# Side-chain requirements for a nanobody against an S4 RNA-binding domain

A protein surface that mixes exposed hydrophobic side chains with lysines and backbone polar groups poses a double problem: a binder must shield the nonpolar parts from water while compensating any polar group it buries. The site considered here, on the S4 RNA-binding domain of tyrosine--tRNA ligase from Opitutus terrae, spreads such a mixture across strands, loops and part of a helix. All structures and binding effects described below are computed predictions, not experimental measurements.

Target sequence: APLVELLVHAGLAPSKGQARKDIDGGGIYVNNARVGEASRAVTTGELLFGKYLLLRKGKRTYTVVKI

Starting nanobody (VHH): QVQLVESGGGLVQPGGSLRLSCAASGFTFESFEELVLGWFRQAPGQGLEAVAAIEAESGYTYYADSVKGRFTISRDNSKNTLYLQMNSLRAEDTAVYYCAAWRRPPGSSYVYDFYWGQGTLVTVSS

Computed backbone of the complex, before any changes:
């Protein structure tokens, strides 16, 4: 799934446009690793235990999304 | 409000064993139907690795392939405490280990609140 869509669905960004800005600004982490490419999709190999994704915005705003 | 406090880390020789504990407060393991308790680790310069998890309601467990057969996750609901028994430790198990909990709030179908502790260092070295 596209990362920007997951960020909006998780409530970490109010829109896809803002999600892109947040990624480009270096404030978005997937499984606690910073991501820099706003157009990327999340792959099944990145899913924790095959079903969860840990997302972070900034220093302390975490959520888990069940895929 | 929610707190997870890890303990039990330290220095151990390869082949040794260590038991990590995680005391939880601000919720009970029986508070939510969709509560998952788990252990993550992060070595210097590496991303976060999911090590093991247990579904609080069902008791179903998950393990990373790298630890299967060596590590055992368990919990004691009466003590509100999560455990990780680590046997046959290897140098590559050296990491900060984090206790974590994620739970689905009412009204959400796929988004979970996530909590984790400050971590406990495990060093496996001769």
């Amino acid at each position: 799934a596209p990362l920007v869509e997951l960020l909006v669905h998780a409530g970490l960004a109010p829109s896809k446009g803002q999600a892109r800005k947040d990624i480009d600004g270096g404030g978005i982490y997937v499984n606690n690793a910073r991501v820099g490419e706003a157009s990327r999709a999340v792959t099944t190999g990145e899913l924790l235990f095959g079903k969860y994704l840990l997302l972070r915005k900034g220093k302390r705003t975490y959520t888990v999304v069940k895929i | 409000q929610v707190q997870l406090v890890e303990s039990g880390g330290g220095l151990v020789q390869p082949g040794g064993s260590l038991r990590l504990s995680c005391a939880a407060s601000g919720f009970t393991f029986e508070s939510f139907e969709e509560l998952v308790l788990g252990w993550f680790r992060q070595a210097p310069g590496q991303g976060l690795e999911a090590v093991a998890a247990i579904e609080a309601e069902s008791g179903y467990t998950y393990y990373a392939d790298s630890v299967k057969g060596r590590f055992t996750i368990s919990r004691d609901n009466s003590k509100n405490t999560l455990y990780l028994q680590m046997n046959s430790l290897r140098a590559e198990d050296t990491a900060v280990y984090y206790c974590a909990a994620w739970r689905r709030p009412p009204g959400s179908s796929y988004v979970y609140d996530f909590y984790w502790g400050q971590g406990t260092l495990v060093t496996v070295s001769s």

Residues are numbered sequentially along each chain, without an antibody numbering scheme. Each round applies an edit to the parent sequence, meaning the best design so far, and is judged against it.

## Round 1: Y112H

The Y112H variant, edited in CDR3, seems to have about the same predicted affinity as the parent sequence. The tyrosine lies against target Y52, V64 and K66, with backbone hydrogen bonds to T63 and V64, whereas histidine touches and hydrogen bonds to T63 alone.

The pose also shifts. The framework gains hydrogen bonds to target N31 and N32, while the losses include the salt bridge from binder E55 to target K51 and the backbone bond from binder Y110 to target K66. These changes may offset one another. The edit is not kept.

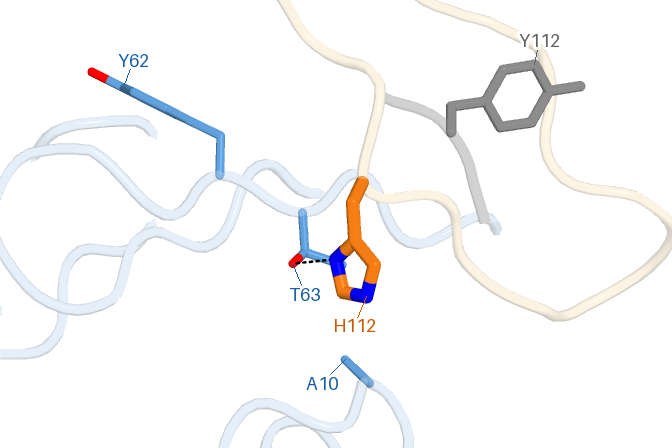
Y112H near target A10, Y62 and T63, with the old binder laid onto the new pose, the old side chain in gray, the new in orange and target residues in blue. These views use one predicted model apiece and draw its polar contacts as dashes; the description keeps to bonds found in a majority of the models.

## Round 2: Y110I

Predicted affinity following Y110I turns out essentially unchanged. This CDR3 tyrosine rests against target H9, V65 and K66. Isoleucine gives up the packing with K66 but retains the other contacts and the main-chain hydrogen bond to that lysine, which suggests that the aromatic ring is dispensable. The parent sequence stands.

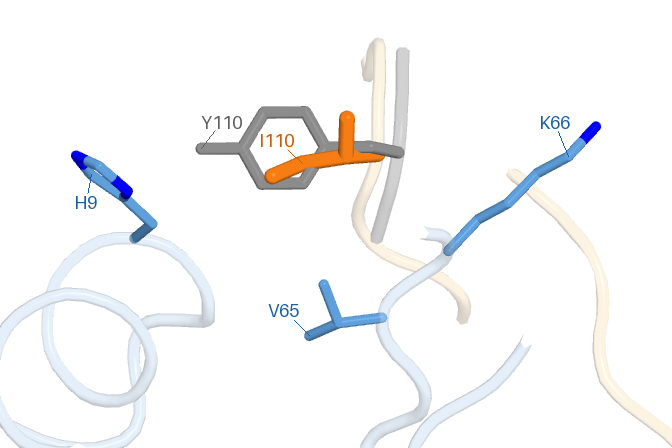
Y110I with target H9, V65 and K66.

## Round 3: S58G

As for S58G, the edited binder is expected to hold the target much as the parent sequence does. Neither serine nor glycine at this CDR2 position makes a lasting contact with the target, so removing the side chain plausibly costs the interface nothing. Serine stays.

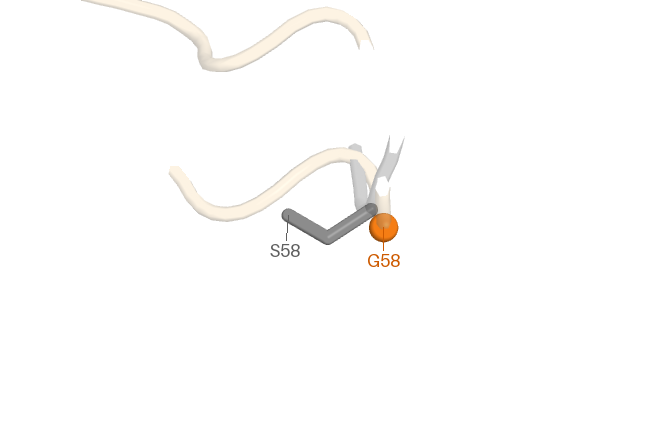
S58G, with no target residue near enough to be drawn.

## Round 4: Y62I

The modelled affinity of the Y62I variant, edited in CDR2, appears higher than that of the parent sequence. The binder's tyrosine touches target F49 and K51 and hydrogen bonds to the lysine. Isoleucine keeps only the F49 contact, while binder W102 now reaches target F49 and binder W116 reaches target N32. A compact nonpolar side chain may let the surrounding surfaces settle together, outweighing a hydrogen bond that water could readily replace. Y62I is carried forward.

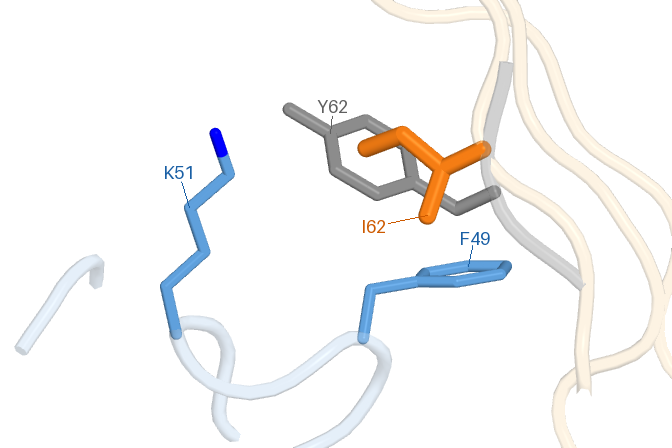
The binder's Y62I edit beside target F49 and K51.

## Round 5: Y112W

Computed affinity after Y112W in CDR3 comes out lower. Tryptophan preserves the tyrosine's contacts with target Y52, V64 and K66 and its backbone pairing with V64, and adds a backbone hydrogen bond to T63. The contacts therefore do not explain the decline, although the larger ring may fit less comfortably. Tyrosine is retained.

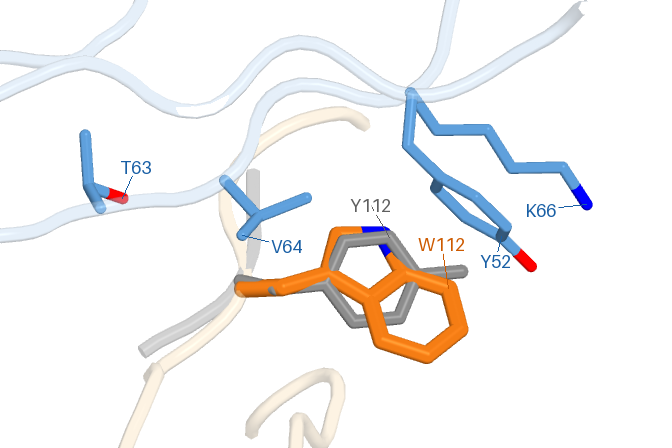
Y112W with target Y52, T63, V64 and K66.

## Round 6: F114Y

With F114Y, the nanobody is predicted to bind far more loosely. In the parent sequence this CDR3 phenylalanine sits on a hydrophobic patch formed by target strand residues L54, Y62 and V64. The variant cannot be placed reliably on the target, so its contacts are unknown. One possible cause is that the added hydroxyl would be buried without a hydrogen-bonding partner. The edit is discarded.

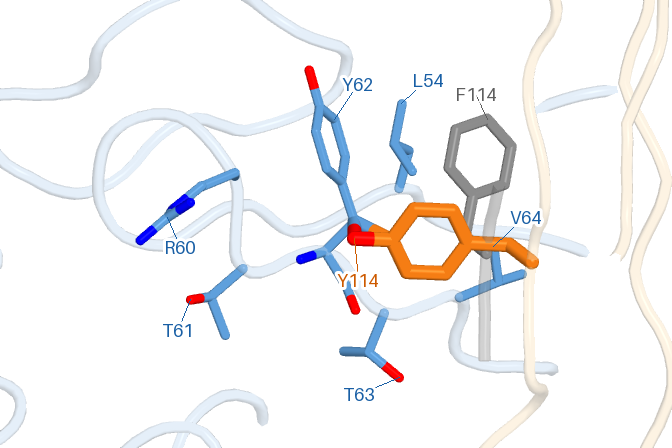
F114Y with target L54, R60, T61, Y62, T63 and V64.

## Round 7: W102M

Compared with the parent sequence, the W102M variant appears to have lower predicted affinity. The CDR3 tryptophan spans target F49, Y52 and V64. Methionine keeps Y52 and V64 but misses F49, and binder V111 loses its contact with target A10. A narrow, flexible chain probably cannot cover the same surface as the flat indole ring. Tryptophan stays.

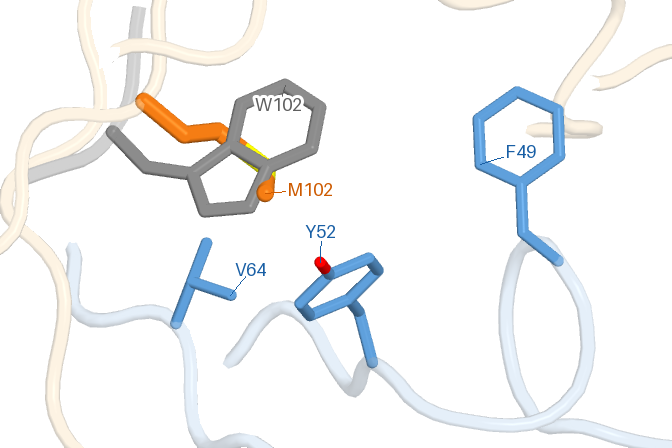
W102M with target F49, Y52 and V64.

## Round 8: A53W

Modelled affinity following A53W turns out much lower. Both alanine and tryptophan at this CDR2 position touch target F49, but contacts disappear elsewhere: binder F40 with target L48, binder W102 with target F49, and binder W116 with target N32. The bulky ring likely acts as a wedge, holding neighboring surfaces apart. The edit is dropped.

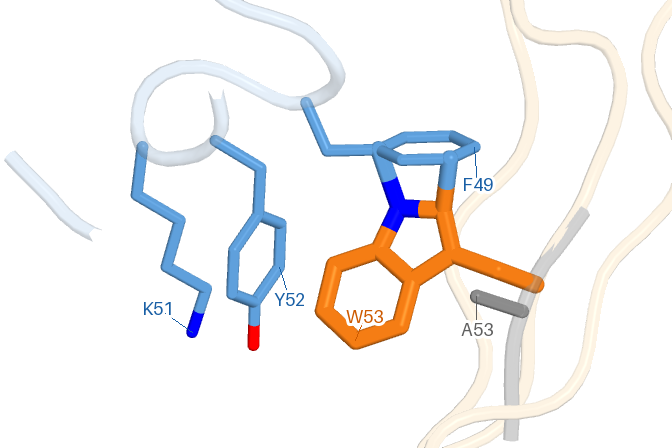
A53W with target F49, K51 and Y52.

## Round 9: Y110D

In the case of Y110D, the binder is predicted to grip the target more tightly. In the current parent sequence, this CDR3 tyrosine touches target H9 and pairs through its backbone with target K66. Aspartate preserves both interactions, adds a hydrogen bond to H9 and lies against K66. A short polar side chain seems well placed to engage the histidine, though this edit alone cannot separate hydrogen bonding from charge. Y110D joins Y62I in the parent sequence.

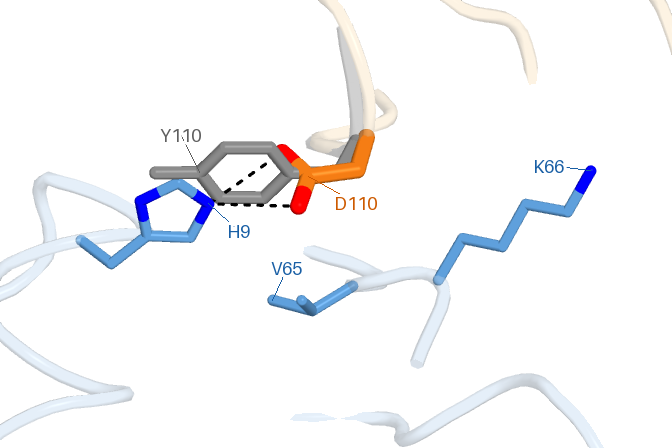
Y110D with target H9, V65 and K66.

## Round 10: W102L

The computed affinity of the W102L variant appears far below that of the parent sequence. Like methionine, leucine at this CDR3 position meets target Y52 and V64 but falls short of F49. Both results suggest that hydrophobicity without the reach of tryptophan is insufficient, although the contacts do not show why the penalty is so large here. The edit is not kept.

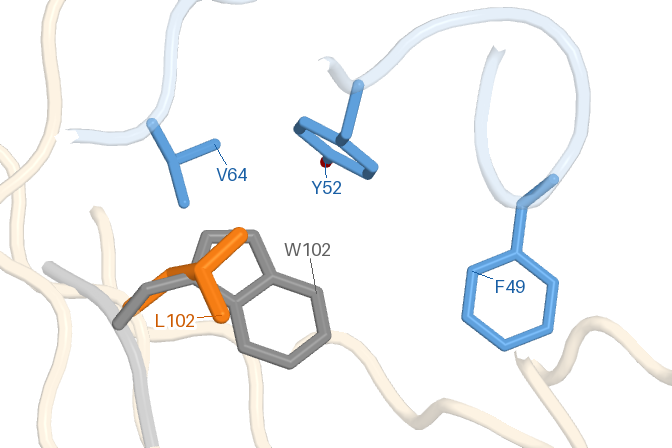
W102L with target F49, Y52 and V64.

## Round 11: Y112E

Predicted affinity after Y112E falls sharply. The CDR3 tyrosine covers target Y52, V64 and K66, whereas the glutamate variant yields no dependable model of the complex. A carboxylate could in principle pair with the lysine, but losing the ring and stripping water from a charge beside nonpolar residues probably cost more. The parent sequence is unchanged.

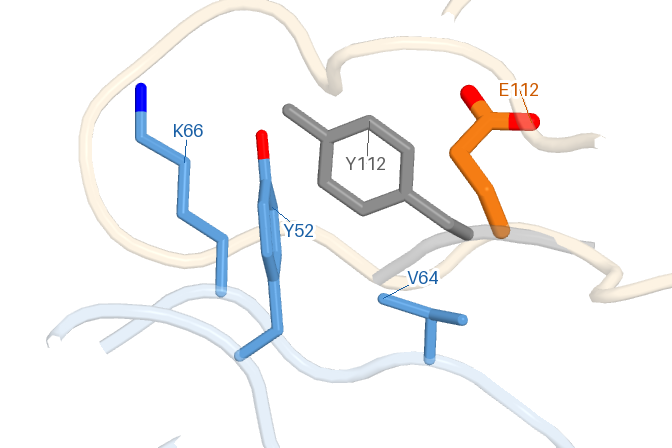
Y112E with target Y52, V64 and K66.

## Round 12: F114I

As for F114I in CDR3, the binder is expected to hold the target much more weakly. Isoleucine retains the phenylalanine's contacts with target Y62 and V64 but loses L54. Binder E34 gains a salt bridge to target K66 and binder V36 meets target Y52, while framework residues F40, Q42 and L48 part from target F49, N32 and N31, respectively. The shorter, branched side chain seems to fill the patch poorly and unsettle the wider interface. Phenylalanine stays.

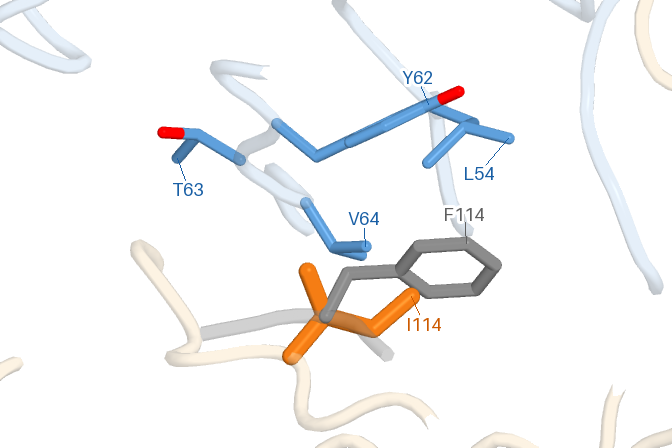
F114I with target L54, Y62, T63 and V64.

## Round 13: I62R

The I62R variant seems to have lower modelled affinity than the parent sequence. Arginine at this CDR2 position still touches target F49, as isoleucine does, but brings a positive charge close to target K51. Binder F40 also loses contact with target F49. Repulsion between the like charges is a reasonable explanation, and isoleucine is retained.

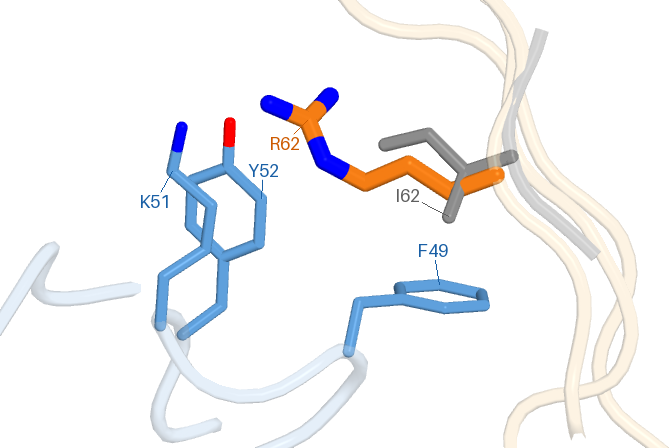
I62R with target F49, K51 and Y52.

## Round 14: D110N

Computed affinity following D110N turns out about the same. Asparagine reproduces the CDR3 aspartate's interactions with target H9 and K66 and adds a hydrogen bond to the K66 backbone. Because the neutral amide does about as well, the advantage of aspartate over tyrosine probably owes more to size and hydrogen bonding with H9 than to negative charge. The parent sequence keeps aspartate.

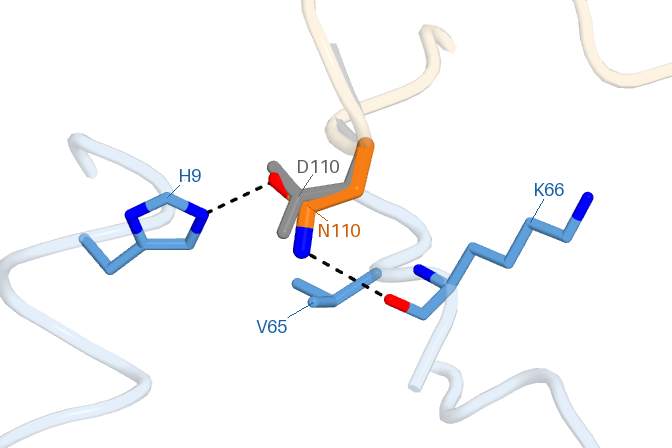
D110N with target H9, V65 and K66.

## Round 15: T28S

With T28S, the nanobody is predicted to bind much like the parent sequence. The edit removes a methyl group in CDR1, at a position where neither residue engages the target consistently, which fits the neutral result. It is not carried forward.

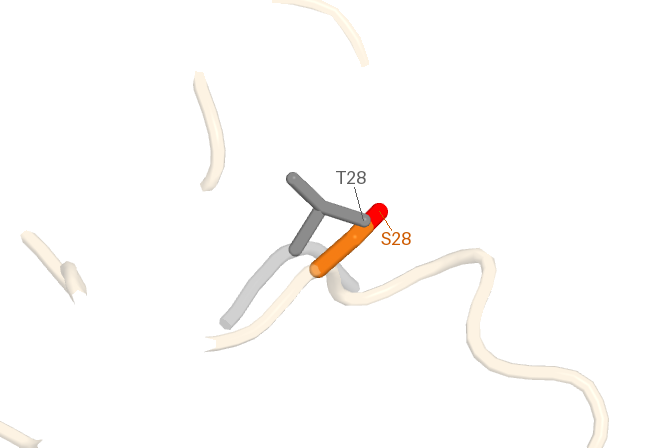
T28S, with no target residue close enough to appear.

## Round 16: P105R

The predicted affinity of the P105R variant appears higher than that of the parent sequence. Proline at this CDR3 position has no persistent target contact, whereas arginine hydrogen bonds to the backbone of A10 in a target helix. The long donor side chain plausibly adds an anchor, although removing proline may also relax the loop. The edit is kept.

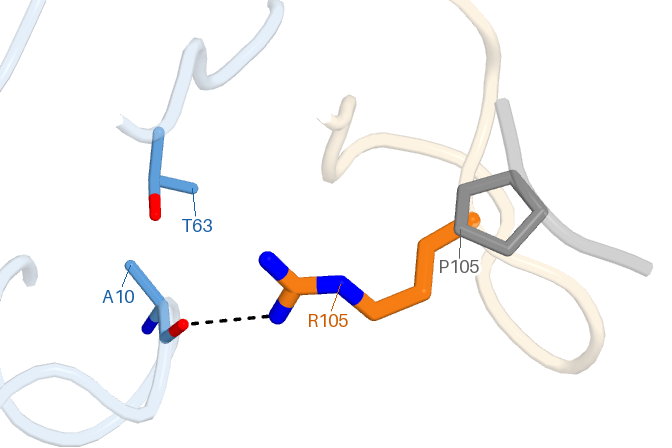
P105R with target A10 and T63.

## The combined design: Y62I+P105R+Y110D

The best design overall carries Y62I+P105R+Y110D. It is predicted to bind far better than the starting nanobody, and its interface is modelled with confidence.

Final sequence: QVQLVESGGGLVQPGGSLRLSCAASGFTFESFEELVLGWFRQAPGQGLEAVAAIEAESGYTIYADSVKGRFTISRDNSKNTLYLQMNSLRAEDTAVYYCAAWRRRPGSSDVYDFYWGQGTLVTVSS

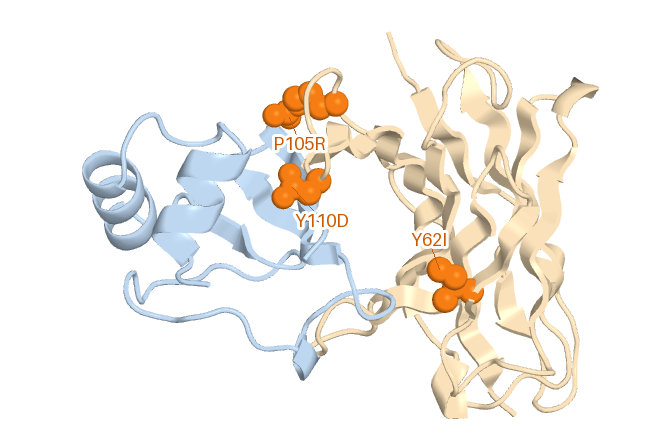
The whole final complex, with the target in pale blue, the binder in pale orange and the side chains changed by Y62I+P105R+Y110D as orange spheres.

The predictions favor an aromatic CDR3 core gathered around target V64. Binder W102 extends to target F49 and Y52, binder Y112 covers target Y52 and K66, and binder F114 meets target L54 and Y62. Edits to avoid are methionine or leucine at 102, tryptophan or glutamate at 112, and isoleucine or even tyrosine at 114. Histidine is tolerated at 112, with a shifted pose and no gain.

Against the target loop bearing F49 and K51, the predictions favor compact nonpolar residues: alanine at binder position 53 and isoleucine at 62, avoiding bulk at the former and positive charge at the latter. Binder E55 forms a salt bridge with target K51, and framework residues F40, Q42, L48, A50 and W116 broaden the interface, although no edit tests their contributions. Small changes at binder positions 28 and 58, which lack stable contacts, make little difference.

Near the target helix, the predictions favor well-placed hydrogen bonds: a short polar residue, aspartate or asparagine, at binder position 110 to engage target H9 while its backbone pairs with target K66, and arginine at binder position 105 to reach the backbone of target A10.